The target is a metal-binding protein from Kangiellaceae, or possibly one domain of it. Its modelled binding site combines helices, strands and loops, and the binder is a nanobody of 113 residues.

Target sequence: MCQCPELAEILLGDDEIISSSPQHPLRGFDEVDWNPSQWACLNQCPECGQLWHIDIAKGNQIGICVKVVDQAAWQKLDTTYARVDLMVQKHGGLTFETCKWRQCNKNCVKGLAFCPEHAYFEMDIKA

Starting nanobody: QVQLVESGGGLVQPGRSLRLSCAASGYGSGSIYNAWYRQAPGKQRELVASILSDGSTNYADSVKGRFTISRDNGKNTVYLQMNSLKPEDTAVYYCNVFATSYWGQGTQVTVSS

The predicted pose of the binder on its target:
Amino acid sequence: MCQCPELAEILLGDDEIISSSPQHPLRGFDEVDWNPSQWACLNQCPECGQLWHIDIAKGNQIGICVKVVDQAAWQKLDTTYARVDLMVQKHGGLTFETCKWRQCNKNCVKGLAFCPEHAYFEMDIKA
Amino acid sequence: QVQLVESGGGLVQPGRSLRLSCAASGYGSGSIYNAWYRQAPGKQRELVASILSDGSTNYADSVKGRFTISRDNGKNTVYLQMNSLKPEDTAVYYCNVFATSYWGQGTQVTVSS
């Protein structure tokens, strides 16, 4: 019996974490598709059929795995905001301080002078 | 892509309680980090409470001790328990995943005698 129904929609880790961890719940899934230009592959649980987007290891961002409904949904998957959320989580969330970006009134990421979007997209803070 | 539906608002007397719910769906729907915001008429939207994936929480000073954020890990649902409501808590309440600029319609909370 697989663990897929009990797992969160988004998990931390990439293909290297999965392959190096014998007890990883996504270990041994069938590769269904991959796209080097997206730096990811699509794997499938052999027991329940759940599809998973798997990041291929990349040094400048936090790797993730994401449940997907089907291959068409995978082709439309936009992980950008999940990654912004992970950066914010890694810093410890938001503070009640206001972003220093001109005309921005959003809350700052903890330890940063900017809101999540300005930190991630303008200041290139990705982890 | 992310869909957020807030519910549980209403008109209540001061000192009463309400429990707000936020259902999120779609890829990247925020099961990792969630927050509640509110916007009173003529004011800017402000952060009220947040919850991290490890369960740790943060609250605005104006609501500490009265409001509790919580999450149902299995259902992509975030709650805001609001006790000892005051007229100053009157606002439209929104849930949000921090990273997205997407906002739903919110749920109106009105505290009036």

Numbering runs sequentially along each chain, without an antibody numbering scheme. All structures and outcomes here are computed predictions, untested by experiment.

At the outset, the binder's CDR1 loop reaches the target's Glu9 and Leu86, CDR2 meets its Gln89, and CDR3 lies along its helix from Tyr81 to Val88. Framework residues rest on the target's Leu94 and Phe96. Each design makes substitutions in the working design, the best nanobody so far, and is compared with it.

## Design 1: Position 101

Following Ser101→Gly in CDR3, how does the binder compare with the starting design? It is predicted to bind worse, and the substitution is dropped. Ser101 has no steady target contact, yet the glycine variant cannot be placed reliably. Glycine may make the loop too flexible, but the contacts offer no explanation.

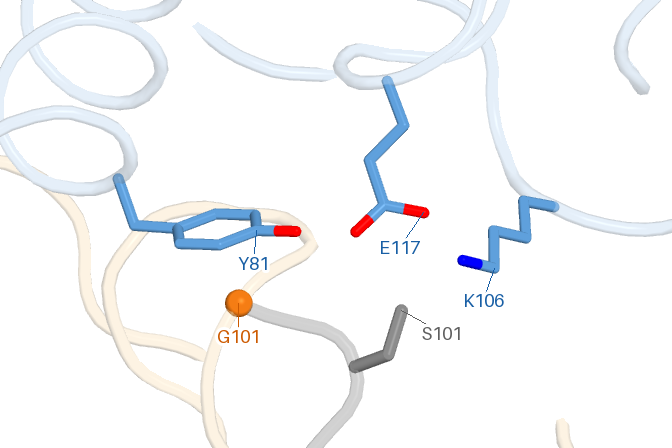
Ser101→Gly, laid onto the earlier pose near the target's Tyr81, Lys106 and Glu117, with the old side chain gray, the new one orange and target residues blue. Here and below, any dashes link polar atoms that lie close in one sampled model; the text follows the consensus of the predictions, so the two can differ.

## Design 2: All three loops

Do Tyr33→Trp, Leu52→Val, Ser53→Gly and Val97→Ile make the binder bind better? No, predicted binding falls, so the starting design stays. Trp33 lies against the target's Asp85, Gly93 and Leu94 but lacks tyrosine's hydrogen bond to the Leu94 backbone. In CDR2, the shorter Val52 loosens its packing and Gly53 gives up hydrogen bonding to the target's Gln89. Ile97 loses the contact with its Asp85, and the pose shifts. Any of these could contribute.

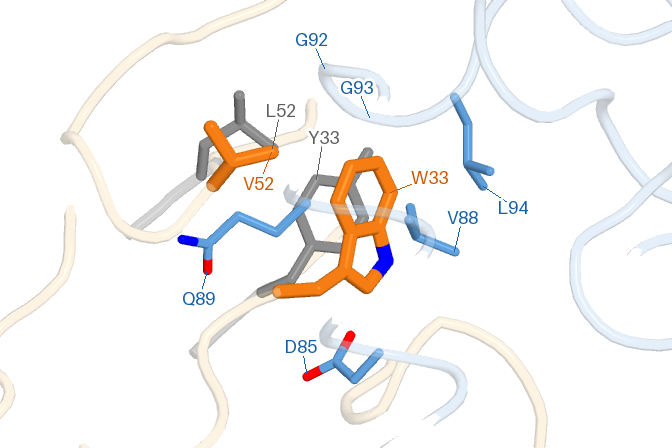
Tyr33→Trp and Leu52→Val beside the target's Asp85, Gln89, Gly92, Gly93 and Leu94.

## Design 3: Position 97

How does Val97→Arg in CDR3 alter recognition of the target? Predicted recognition improves, and this becomes the working design. Valine packs on the target's Asp85, while the longer arginine also reaches its Tyr81. A positive charge may suit the acidic neighbour, although no salt bridge appears. The gain comes despite lost contacts at the binder's Tyr33 and Gln44.

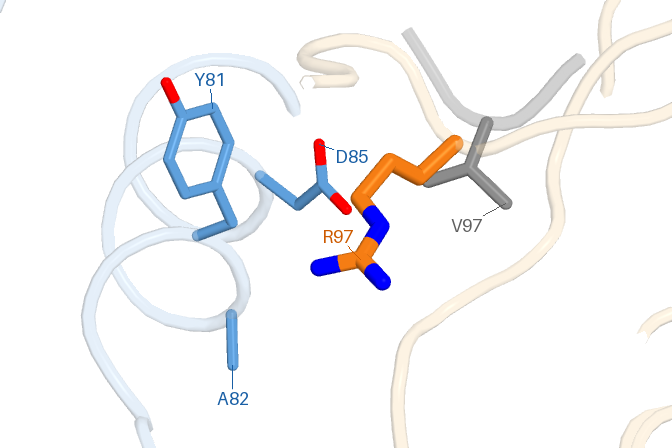
Val97→Arg beside the target's Tyr81, Ala82 and Asp85.

## Design 4: CDR1 and position 101

With Ser31→Ile, Ile32→Phe, Tyr33→Ser and Ser101→Pro, how does the binder compare with the working design? It is predicted to bind far better, and all four substitutions are carried forward.

Positions 31 to 33 make little contact beforehand. Now Ile31 packs on the target's Leu12, and its backbone hydrogen-bonds to the target's Gln89. Phe32 covers a largely nonpolar patch formed by Ile10, Ala82, Asp85 and Leu86 of the target. The small Ser33 hydrogen-bonds to that Asp85 through backbone and side chain, while Pro101 keeps serine's contact with the target's Tyr81.

Nearby, the binder's Tyr27 gains packing on the target's Ile10 and Val66, though Arg97 largely lets go. A closer CDR1 fit is the likely reason for the gain, but this design cannot apportion the credit.

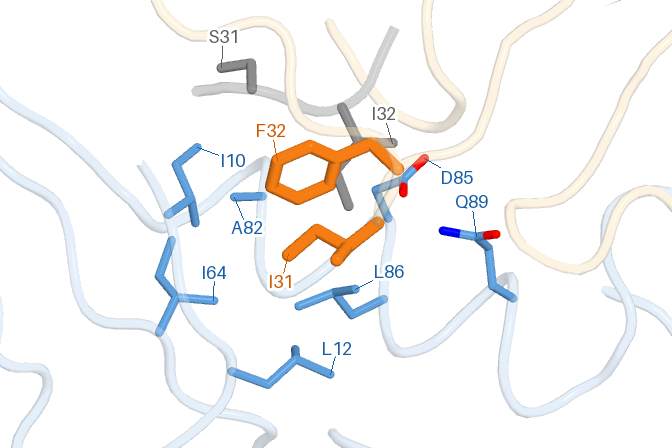
Ile32→Phe and Ser31→Ile among the target's Ile10, Leu12, Ala82, Asp85, Leu86 and Gln89.

## Design 5: CDR1 and CDR3

Do Phe32→Trp, Ser33→His, Arg97→Glu and Ala99→Val strengthen binding? No, predicted binding is far worse, and the working design stands. The pose shifts, Trp32 no longer packs on the target's Asp85 or Leu86, and His33 loses serine's hydrogen bonds. Glu97 makes only glancing contact, while Val99 keeps the target's Val84 but trades Pro116 for Tyr81 and Phe121. The binder's Ile31 also comes away, suggesting that the larger rings unseat CDR1.

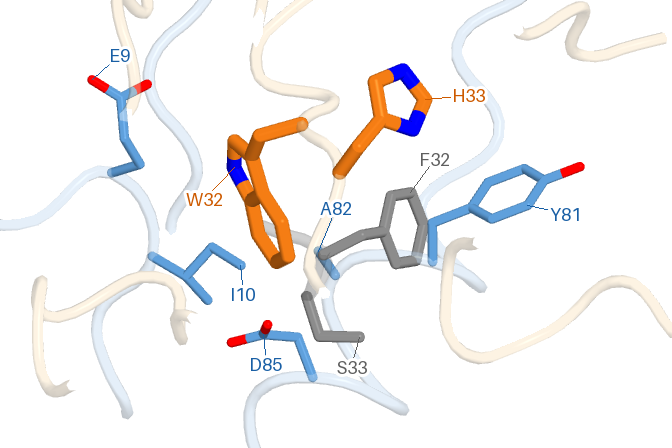
Phe32→Trp and Ser33→His near the target's Glu9, Ile10, Ala82 and Asp85, with the old binder laid onto the new pose.

## Design 6: Positions 27, 33, 98 and 99

How do Tyr27→Ala, Ser33→Arg, Phe98→Tyr and Ala99→Val alter recognition? It is predicted to worsen greatly, so none is kept. Ala27 lacks the ring that packs on the target's Glu9, Ile10 and Val66. Arg33 finds no steady partner, even though its charge complements the target's Asp85. Tyr98 preserves phenylalanine's contacts and Val99 adds to alanine's, so CDR1 is the likelier source of the loss.

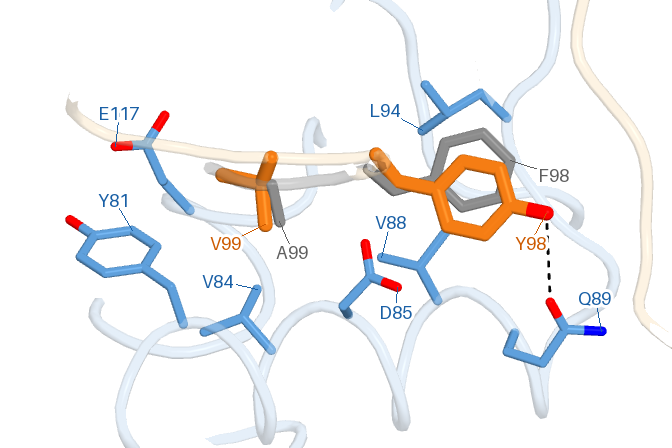
Phe98→Tyr and Ala99→Val beside the target's Tyr81, Val84, Asp85, Val88 and Leu94.

## Design 7: Position 99

After Ala99→Lys in CDR3, how does the binder compare? It is predicted to bind far worse, and alanine stays. Alanine's methyl group rests on the target's Val84 and Pro116, whereas the lysine variant yields no dependable pose. A long, charged side chain probably fits poorly into this nonpolar spot.

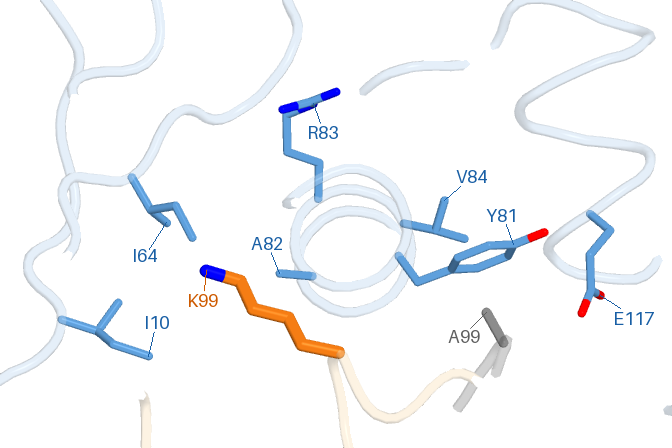
Ala99→Lys, laid onto the earlier pose near the target's Tyr81, Val84 and Glu117.

## Design 8: Position 31

Does Ile31→Ser, which restores the starting residue, improve binding? No, predicted binding drops, so isoleucine is retained. Serine keeps neither the packing on the target's Leu12 nor the backbone bond to its Gln89. The binder's Tyr27 also loses packing, and Ser33 loses its backbone bond. This single substitution shows that Ile31 contributes, perhaps by holding the surrounding loop in place.

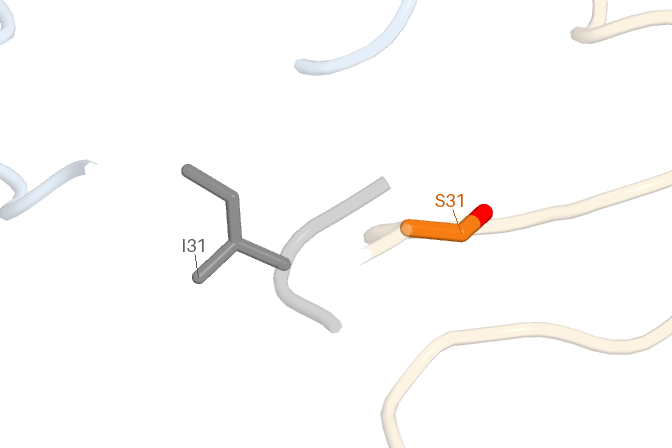
Ile31→Ser, with the old binder laid onto the new pose and no target residue close enough to draw.

## Design 9: CDR2 and CDR3

What do Ser53→Gly, Asn58→Glu, Arg97→Val and Phe98→Leu do to recognition? Predicted recognition worsens, and the working design is unchanged. Gly53 keeps the backbone bond to the target's Gln89 but has no hydroxyl to add to it. Glu58 loses asparagine's hydrogen bond to the target's Leu94 backbone. Leu98 retains only Leu94 from phenylalanine's broad footprint, and Val97, like arginine, merely brushes the target's Asp85. These losses cannot be separated here.

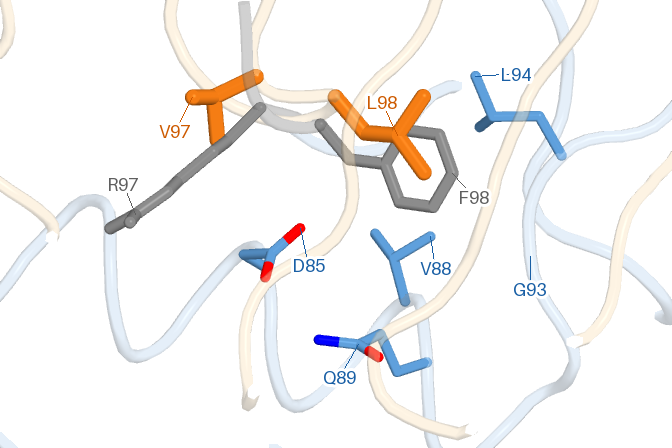
Phe98→Leu and Arg97→Val beside the target's Asp85, Val88, Gln89, Gly93 and Leu94.

## Design 10: Positions 27, 33, 52 and 98

Following Tyr27→Lys, Ser33→Ala, Leu52→Ile and Phe98→His, how does the binder compare? It is predicted to bind far worse and is set aside. Lys27 and Ala33 both lose steady contact, and the pose shifts. Alanine is small enough for position 33, but lacks the hydroxyl that bonds to the target's Asp85. His98 adds a side-chain bond to that aspartate while packing less widely, and Ile52 gains contact with the target's Gln89. Neither appears to offset the disruption in CDR1.

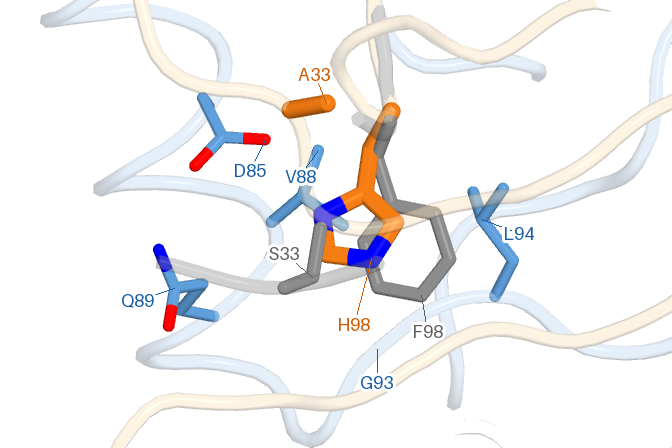
Phe98→His and Ser33→Ala beside the target's Asp85, Val88, Gln89 and Leu94.

## Design 11: Position 98

Does Phe98→Ala in CDR3 make the binder bind better? No, predicted binding stays about the same, and the working design keeps phenylalanine. Phe98 packs on the target's Val88, Gln89, Gly93 and Leu94, with a backbone bond to its Asp85. Alanine retains only Leu94, while the binder's Leu52 picks up the target's Gly93. The contacts do not explain why so little changes, a reminder that a well-connected residue can be dispensable.

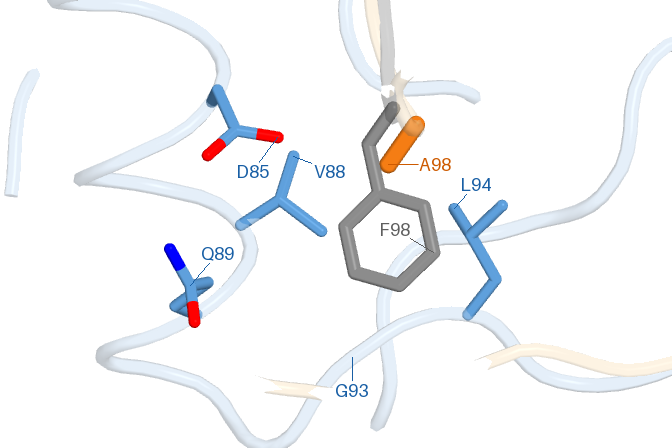
Phe98→Ala beside the target's Asp85, Val88, Gln89, Gly93 and Leu94.

## Design 12: Positions 53, 58, 97 and 100

How do Ser53→Gly, Asn58→Tyr, Arg97→Val and Thr100→Pro alter recognition? It worsens in the prediction, so they are discarded. Gly53 again loses the side-chain bond to the target's Gln89, and Tyr58 bonds to the backbone of the target's Gly92 instead of Leu94. Val97 has no steady contact, while Pro100 packs on the target's Tyr81, which threonine only grazes. The binder's Tyr27 and Phe32 also lose some packing, leaving several possible causes.

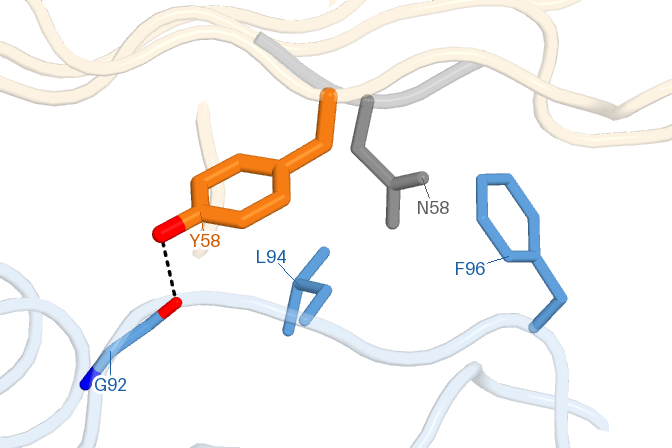
Asn58→Tyr near the target's Gly92, Leu94 and Phe96.

## Design 13: Aromatic side chains

With Tyr27→Phe, Phe32→Tyr, Leu52→Phe and Phe98→Tyr, how does the binder compare? It is predicted to bind far worse, and the working design stays. Phe27 still packs on the target's Ile10 and Val66, Phe52 extends to its Gly93, and Tyr98 keeps most contacts. Tyr32, however, loses its hold, as does neighbouring Ser33, even as Arg97 forms a salt bridge with the target's Asp85. The added hydroxyl at position 32 may be unwelcome on the nonpolar patch, though it is not tested alone.

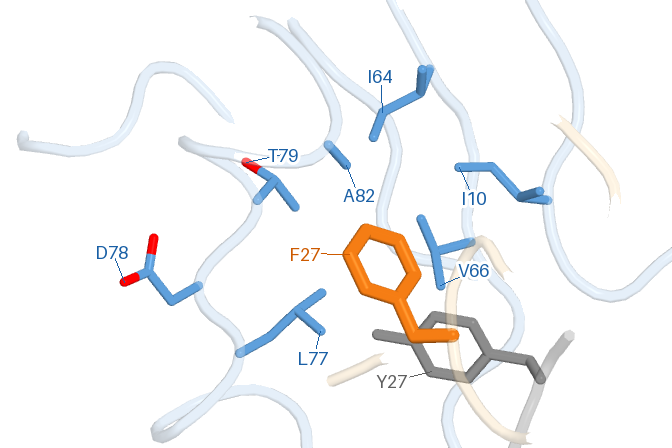
Tyr27→Phe among the target's Ile10, Val66, Leu77, Thr79 and Ala82.

## Design 14: CDR1 and position 59

Do Ile31→Met, Phe32→Tyr, Ser33→Lys and Tyr59→Phe improve binding? No, predicted binding falls sharply, and none is adopted. No credible pose emerges, so the new contacts are unknown. Tyr59 in CDR2 only skims the target's Phe96, which makes replacing the closely engaged CDR1 trio the more plausible cause.

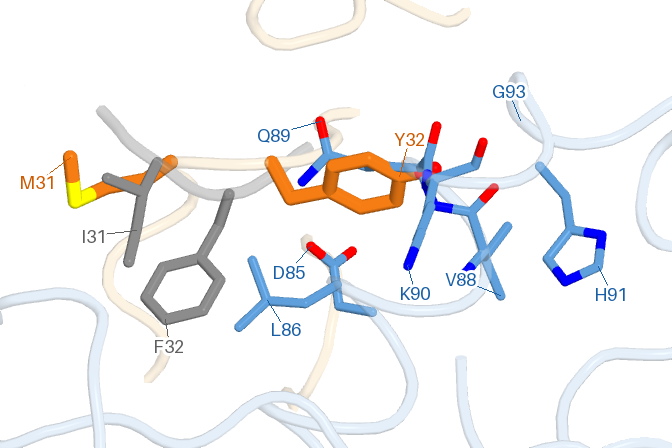
Phe32→Tyr and Ile31→Met, laid onto the earlier pose near the target's Asp85, Leu86 and Gln89.

## Design 15: Positions 98 to 101

How do Phe98→Lys, Ala99→Lys, Thr100→Arg and Pro101→Tyr in CDR3 alter recognition? Predicted recognition is far poorer, so the loop stays as it is. The variant cannot be positioned with confidence. It brings long, positive side chains to a stretch that packs on the target's Tyr81, Val84, Val88 and Pro116. Lys99 has a similar effect alone and may be enough to explain this.

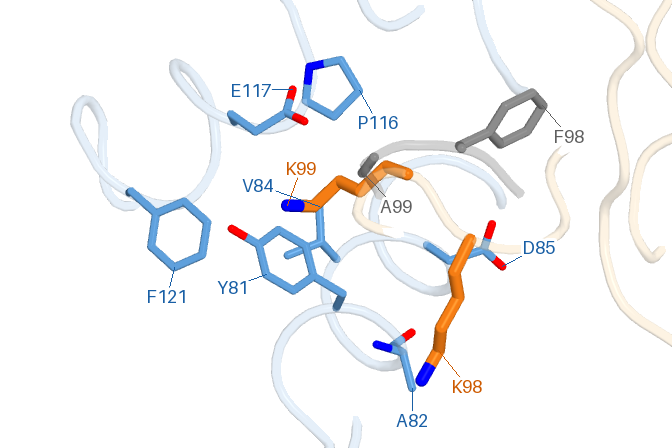
Ala99→Lys and Phe98→Lys, laid onto the earlier pose near the target's Val84, Asp85, Pro116 and Glu117.

## Design 16: Position 53

Following Ser53→Tyr in CDR2, how does the binder compare? It is predicted to bind worse, and serine stays. Tyrosine preserves the backbone bond to the target's Gln89 but loses the side-chain bond. Its hydroxyl probably sits too far out to replace serine's, and the glycine variants lose the same interaction.

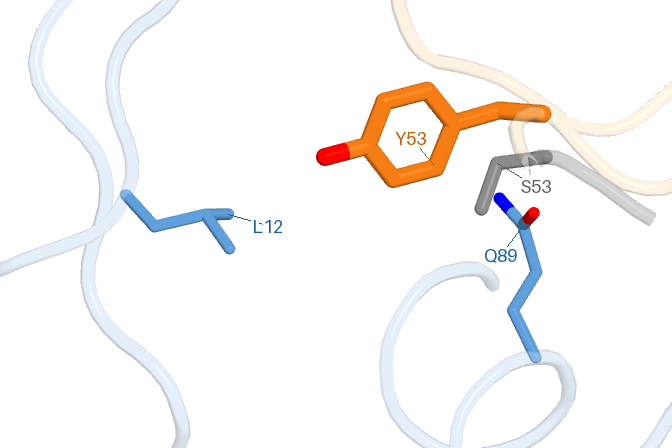
Ser53→Tyr near the target's Leu12 and Gln89.

## What this target wants

The best nanobody overall is design 4, predicted to bind far better than the start, with a confidently modelled interface. It carries Ser31→Ile, Ile32→Phe, Tyr33→Ser, Val97→Arg and Ser101→Pro.

Final nanobody: QVQLVESGGGLVQPGRSLRLSCAASGYGSGIFSNAWYRQAPGKQRELVASILSDGSTNYADSVKGRFTISRDNGKNTVYLQMNSLKPEDTAVYYCNRFATPYWGQGTQVTVSS

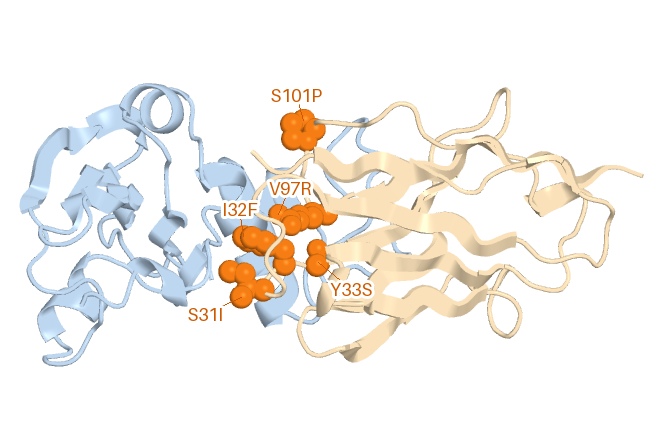
The whole final complex, with the target pale blue, the binder pale orange and side chains that differ from the start as orange spheres.

The predictions favor a closely fitted CDR1. That means an aromatic ring at position 27 against the target's Ile10 and Val66, isoleucine at 31 against its Leu12, and phenylalanine at 32 between its Ile10 and Leu86. Small hydroxyl side chains suit the polar partners, with the binder's Ser33 bonding to the target's Asp85 and Ser53 to its Gln89. Within these positions, only 31 and 53 are tested singly.

In CDR3, the predictions favor a small nonpolar residue at 99, facing the target's Val84 and Pro116. Pro101 rests on the target's Tyr81, and Arg97 helps when introduced but ends with little contact. Position 98 tolerates alanine. The binder's Leu47, Asn58 and Ala60 meet the loop holding the target's Leu94 and Phe96, though their individual worth is untested.

The predictions argue against lysine at 99, serine at 31, tyrosine at 53 and, in the starting design, glycine at 101. Combined substitutions also suggest avoiding tyrosine or tryptophan at 32, and any replacement that costs Tyr27 its ring or Ser33 its hydrogen bonds.